The binder covered a patch of its target, an invasion associated locus B family protein from Rosenbergiella australiborealis, made of a loop running into a strand and a neighboring helix near the C terminus. Every structure and effect on binding described here was computed, not measured.

Target sequence: MKKIIFFIIFAAMTSQMALATPKTKHSSFPIKATAGQWTLQCTGQSFDKCILYSQIFDGNNTRSLLVNFKLQSRNSATLYIGTPLDVSLIDNLSLSLADNSPFNVPFVACYKTGCMSQANVDNLSSISSNKIMNISYFSSTPHEIKRFSISLLGIEQLLSILPKK

Starting binder: DEDEDDDDGLRAELEFDEDGSSYKFSFSSSDDLEETKKRLFELIMSAAKEEIEKAKKNGKSDEDIEEIEEEFKEAYEIFLGLVENFFKNKQ

The two are predicted to dock like this:
């Protein structure tokens, strides 16, 4: 009698334990949201699982610029800016917001797909509250300035999608 | 003079994958919030129904089915919050 009860309980517990251990996680993530020229892409609900980016292509469908915020919190990120390979590293990449003086964003690496500059952003809201971001770099051959104005419309709305924590 | 208007609104597209299927949900800040919430609910319920029917055909127990239901309930709550936040973020 006790042995039969133990076998039934053991089989039920084994079945429940196997059923309570999901093999794959059904997730509402990754998510991808777009607003204006910007895309928020997340693999989880926290900011540190998200990137916020915009891309510009030329007439030959070659990417002239990538602006990518790898988010860390609601107000902090690492900014990565991607350029084509044929860029002058001596002249640096320049970034400005509204009427503020431009500042240089140093190049940190070049890959087969392009060069990358990087900066830390400690106050993302000081960027996202602006209407336009201006970016420039020099091509190498010919030596020529390339200028981009990127609308910041939609960034604050995208960032608000995530929980405020 | 200006037929081009900002009345376009901002657009959002939420995408999630469930067991090899990809589900997309698109909406605009100019849409009606309550209608958008109804559309979201209908999408999630339809996806849940499909996954539960698959689980039953594969001989899954009631406990497996409850776990699937809880996962879709969580997905709905997350997406509902994202939708509500998107509409509330008007300055």
């Amino acid at each position: 009698m006790k042995k039969i009860i133990f076998f039934i309980i053991f089989a039920a517990m084994t079945s429940q334990m196997a059923l309570a251990t999901p093999k794959t996680k059904h997730s509402s993530f990754p998510i991808k949201a777009t607003a204006g020229q910007w895309t928020l892409q997340c693999t989880g609900q926290s900011f540190d699982k998200c990137i916020l980016y915009s891309q510009i292509f030329d007439g030959n469908n070659t990417r002239s610029l990538l602006v990518n915020f790898k988010l860390q919190s609601r107000n902090s990120a690492t900014l990565y800016i991607g350029t084509p390979l044929d860029v002058s590293l001596i002249d640096n990449l320049s970034l400005s917001l509204a009427d503020n003086s431009p500042f240089n964003v140093p190049f940190v690496a070049c890959y087969k797909t392009g060069c990358m500059s990087q900066a830390n952003v400690d106050n993302l809201s000081s960027i996202s509250s602006n209407k336009i971001m201006n970016i420039s770099y020099f091509s190498s051959t010919p030596h020529e300035i390339k200028r981009f104005s990127i609308s910041l419309l939609g960034i604050e709305q995208l960032l608000s999608i995530l929980p405020k924590k | 003079d200006e037929d081009e208007d900002d009345d376009d609104g901002l657009r959002a597209e939420l995408e999630f994958d469930e067991d090899g299927s990809s589900y997309k949900f698109s909406f605009s800040s100019s849409d009606d919030l309550e209608e958008t919430k109804k559309r979201l609910f209908e999408l999630i319920m339809s996806a849940a129904k499909e996954e539960i029917e698959k689980a039953k055909k594969n001989g899954k127990s009631d406990e497996d089915i409850e776990e699937i239901e809880e996962e879709f309930k969580e997905a709905y709550e997350i997406f509902l919050g994202l939708v509500e936040n998107f509409f509330k973020n008007k300055q």

The binder's first strand lay by target A33, while its second helix reached from target H26, F29 and I31 to Q157, S160 and I161. Each step changed the parent, meaning the best design so far.

## Step 1: L10, E13, L82 and N89

The changes were L10->F, E13->L, L82->D and N89->F. L10 had rested against target A35, L153, G154 and Q157, E13 had grazed the target strand, L82 had touched target I161, and N89 had hydrogen-bonded to target S160. Together they compromised predicted affinity. The variant could not be placed reliably. A charge beside nonpolar I161 may have been costly, but no change was isolated.

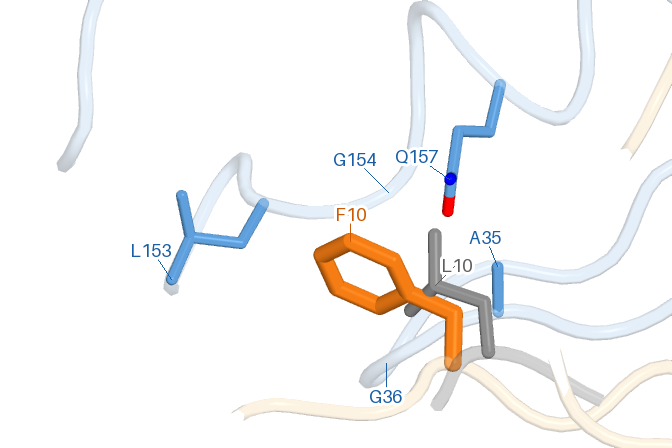
L10->F near target A35, L153, G154 and Q157, with the old side chain gray, the new one orange and target residues blue. These views use one predicted model apiece and draw its polar contacts as dashes; the discussion ignores those that don't recur across predictions.

## Step 2: L10, I78 and N89

Next came L10->H, I78->Q and N89->E, with I78 previously against target F29 and Q45. Predicted affinity fell below the parent's. Again no dependable placement emerged, perhaps because two greasy contact residues had become polar.

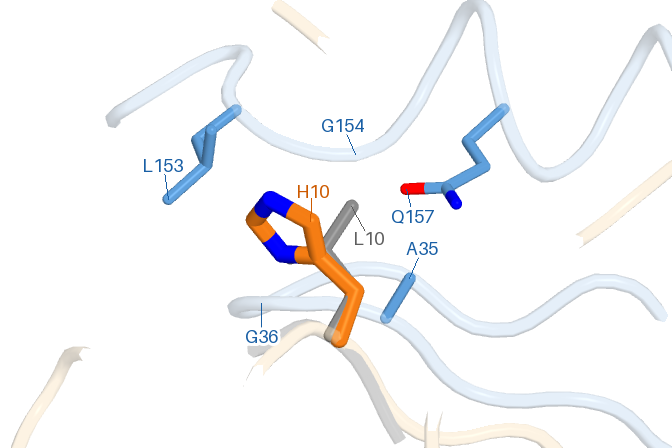
L10->H laid onto the earlier pose, near target A35, L153, G154 and Q157.

## Step 3: A75

A75->K replaced a helix residue with no lasting target contact. Its modelled binding was judged better, and it became the parent. K75 reached target S28 and hydrogen-bonded to its backbone, plausibly because lysine is long enough to bridge the gap. The binder also shifted: R11 gained a backbone bond to target G36, while I78 left target Q45 and N85 lost its bond to target S160.

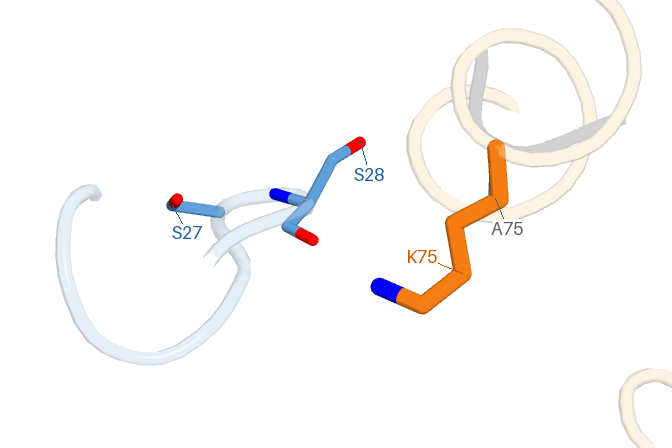
A75->K beside target S27 and S28, with the old binder laid onto the new pose.

## Step 4: E15 and L82

E15->Q altered a residue paired through its backbone with target K32, and L82->F one that touched target L158 and I161. The pair improved predicted affinity and was carried forward. Both positions kept their partners. The larger ring may have filled the nonpolar surface better, though the glutamine could also have contributed.

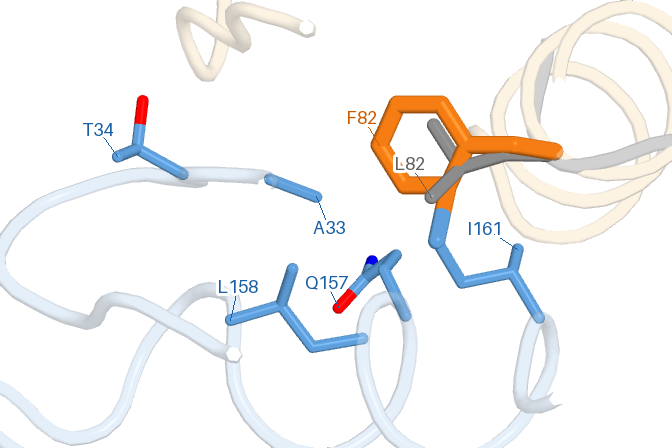
L82->F near target A33, Q157, L158 and I161, with the old binder laid onto the new pose.

## Step 5: E13

E13->Q removed a charge from a residue whose backbone bonded to target T34. Predicted affinity held level, so the parent stayed. The binder moved and K75's bond to target S28 reappeared. Q13 kept the T34 pairing, which needs no particular side chain.

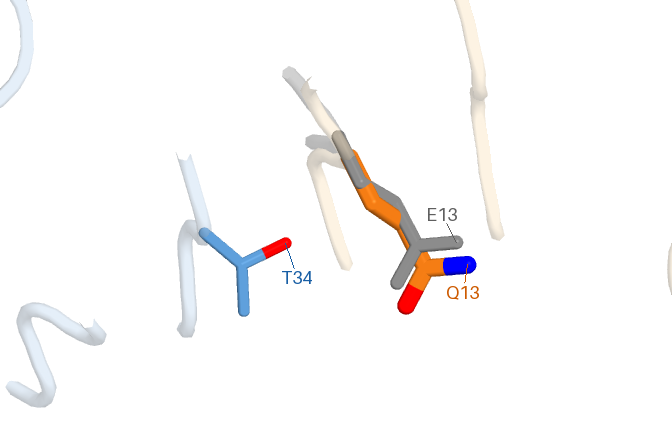
E13->Q beside target T34.

## Step 6: L10 and K73

L10->I reshaped a contact with target L153 and G154, while K73->H altered a residue off the interface. This variant was predicted to bind worse than the parent. The binder shifted, but I10 kept both partners and H73 found none, leaving the loss unexplained.

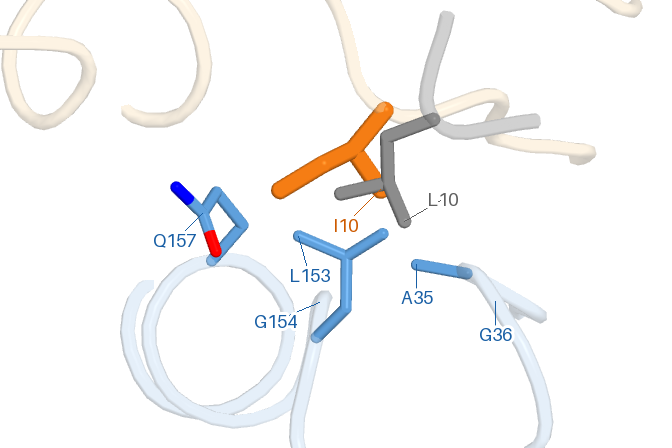
L10->I near target A35, L153, G154 and Q157.

## Step 7: A12, D19, F86 and K90

This step combined A12->V, D19->G, F86->H and K90->F. A12 had touched target A35 and F86 target Q157, whereas D19 and K90 had no regular partners. The set raised predicted affinity, and all four were kept.

In the repositioned binder, V12 met target Q157, H86 touched target Q157 and I161 and hydrogen-bonded to S160, and F90 covered target E156, Q157 and S160. G19 stayed clear. N85 and N89 gained bonds to the target helix's backbone, while R11, K75 and F82 lost contact with target G36, S28 and L158, respectively. Broader coverage of that helix probably outweighed the losses.

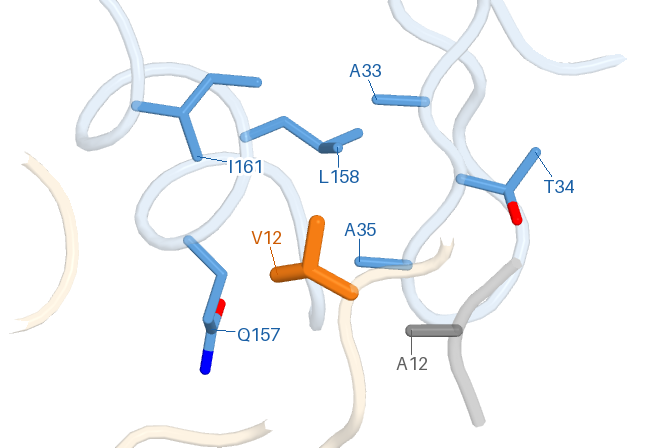
A12->V near target A33, A35, Q157, L158 and I161.

## Step 8: E74

E74->P replaced a helix residue that touched target K25 and hydrogen-bonded to S28. The parent's predicted affinity was retained, and the change was not adopted. P74 only brushed target S28. Although proline often strains helices, both it and the lost bond seemed tolerable here.

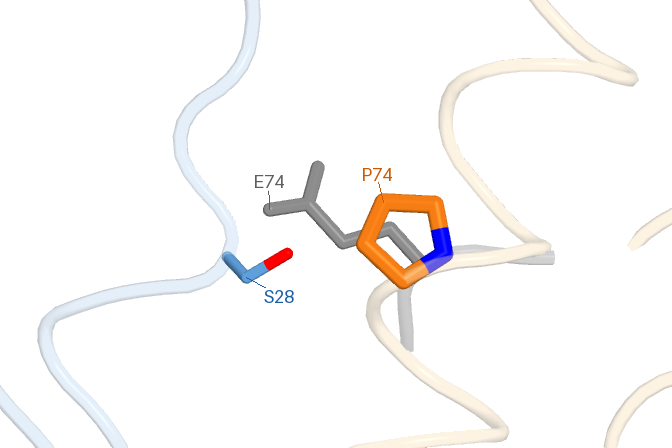
E74->P beside target S28, with the old binder laid onto the new pose.

## Step 9: R11 and K49

R11->P changed a loop residue skimming target T34 and A35, and K49->E one without target contact. Modelled binding was judged equivalent, leaving the parent in place. E71 picked up target H26, but P11 remained marginal and E49 made no contact, suggesting that neither side chain mattered much.

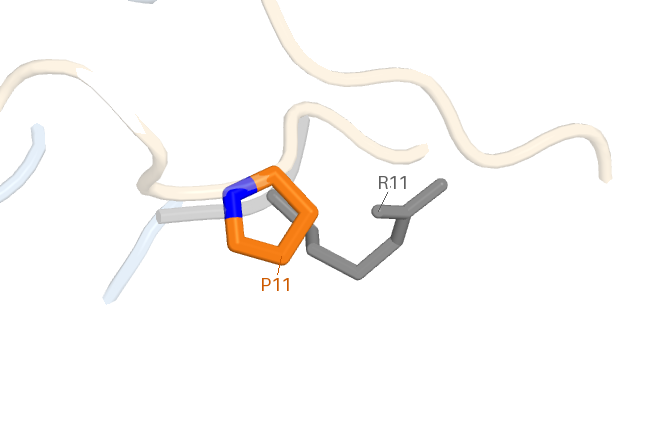
R11->P, with no target residue close enough to draw.

## Step 10: L10, F79 and N89

The changes were L10->I, F79->M and N89->V. L10 had lain against target L153 and Q157, F79 against target I31, and N89 against target S160 and K164, bonding to the S160 backbone. Predicted affinity improved, making this the parent. I10 and M79 kept their partners, while V89 retained only a packing contact with S160. Flexible methionine or compact valine may have fitted better. L10->I had also appeared in step 6's losing pair, so its own effect remained unclear.

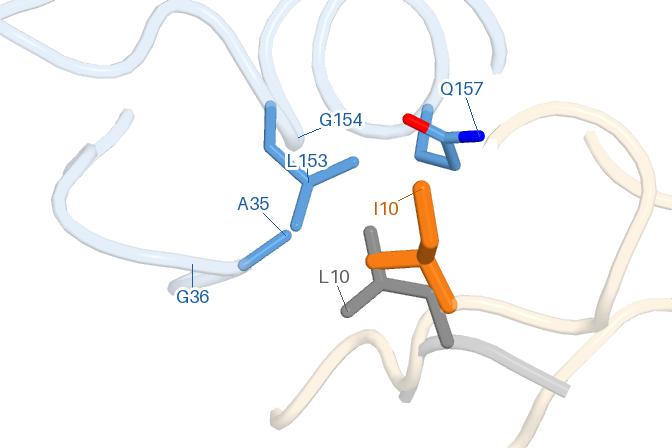
L10->I near target A35, L153, G154 and Q157.

## Step 11: E13

E13->Q was applied to the new parent, where E13 still paired with target T34. Predicted affinity was unchanged, and the glutamate stayed. The backbone bond again survived.

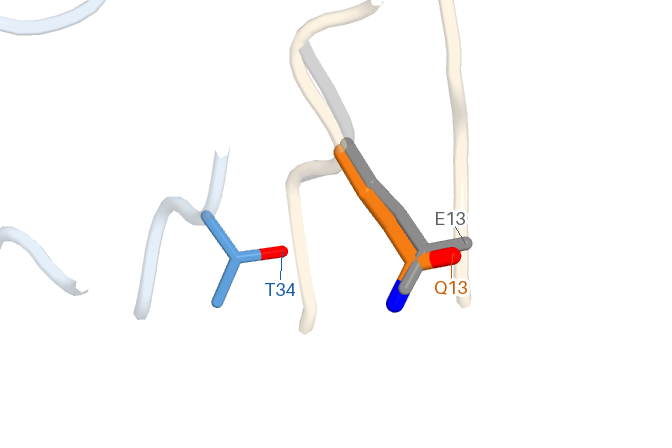
E13->Q next to target T34.

## Step 12: V12, Q15, F16 and K75

V12->A, Q15->E, F16->I and K75->D came together. V12 had touched target Q157 and Q15 had paired with target K32, while F16 and K75 had only grazed the target loop around I31. Modelled binding was judged far worse.

A12 met target A35 instead, E15 kept its pairing, I16 stayed marginal and D75 hydrogen-bonded to target S28. As the binder shifted, I10 lost target Q157 and I78 lost target F29 and I31. New contacts, including hydrogen bonds from R11 and N85, apparently could not replace that packing.

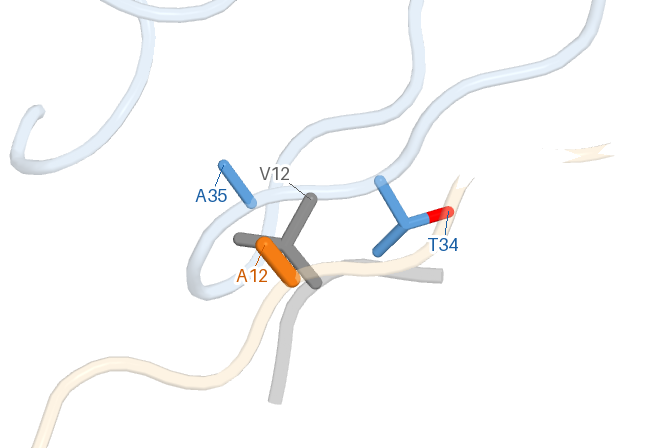
V12->A near target T34 and A35, with the old binder laid onto the new pose.

## Step 13: E53, E71 and K88

Among E53->A, E71->D and K88->E, only E71 had approached the target, lightly, at S28. Predicted affinity was conserved, and none was kept. The binder moved, and all three new residues were off the interface, which likely explains the indifference.

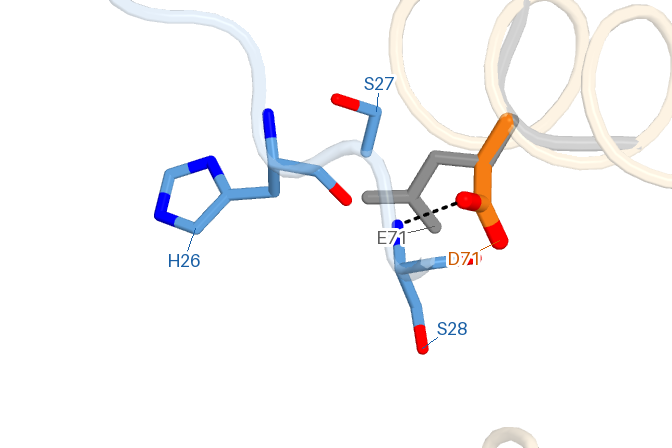
E71->D near target H26, S27 and S28, with the old binder laid onto the new pose.

## Step 14: E67, I78 and H86

This step made E67->Q, I78->A and H86->Q. E67 had no partner, I78 had nestled against target F29, I31 and Q45, and H86 had touched target Q157 and hydrogen-bonded to S160. Predicted affinity dropped sharply. The binder sat differently, with A78 reaching only target F29, Q86 bonding to the backbone of target I161, and Q67 still free. Weakening both target patches at once was a likely cause.

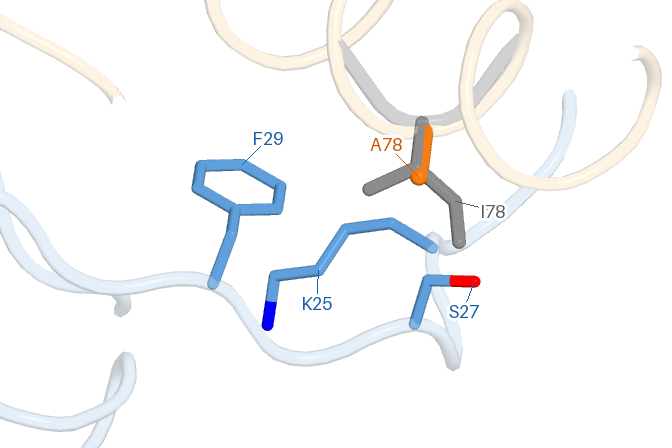
I78->A near target K25, S27 and F29, with the old binder laid onto the new pose.

## Step 15: E4 and E13

E4->K reversed a charge away from the interface, and E13->Q revisited the partner of target T34. Modelled binding matched the parent's, so neither was adopted. K4 made no contact and Q13 kept the backbone pairing.

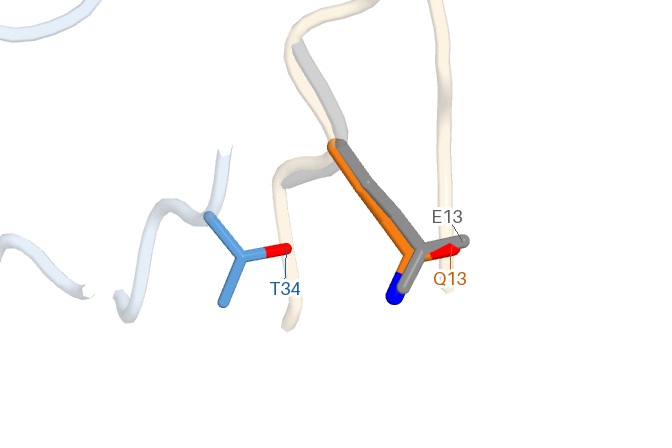
E13->Q alongside target T34.

## What the predictions favored

The best design came from step 10 and carried the changes of steps 3, 4, 7 and 10. It had a confidently modelled interface and far better predicted binding than the start.

Final binder: DEDEDDDDGIRVELQFDEGGSSYKFSFSSSDDLEETKKRLFELIMSAAKEEIEKAKKNGKSDEDIEEIEEEFKEKYEIMLGFVENHFKVFQ

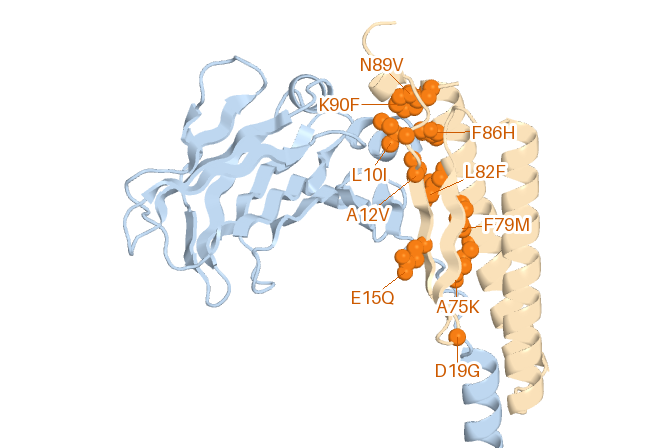
The final complex, with the target pale blue, the binder pale orange and side chains differing from the start as orange spheres.

The predictions favored a binder strand paired with target K32 and T34 through the backbones of Q15 and E13, with L14 against target A33. Position 13 accepted glutamate or glutamine. They also favored substantial nonpolar side chains at binder positions 78, 79 and 82, covering target F29, I31 and I161.

Along the target helix, the preferred design placed aliphatic I10 and V12 by target L153 and Q157, polar N85 and H86 to hydrogen-bond with target I161 and S160, and nonpolar V89 and F90 over the stretch from target E156 to S160. Lysine at binder position 75 was the only change to help on its own, though its contact later faded.

The predictions disfavored combinations that shrank V12 or I78, put polar residues at binder positions 10 and 78, or placed aspartate at 75 or 82. These came in groups, so each is a caution rather than a proven cause.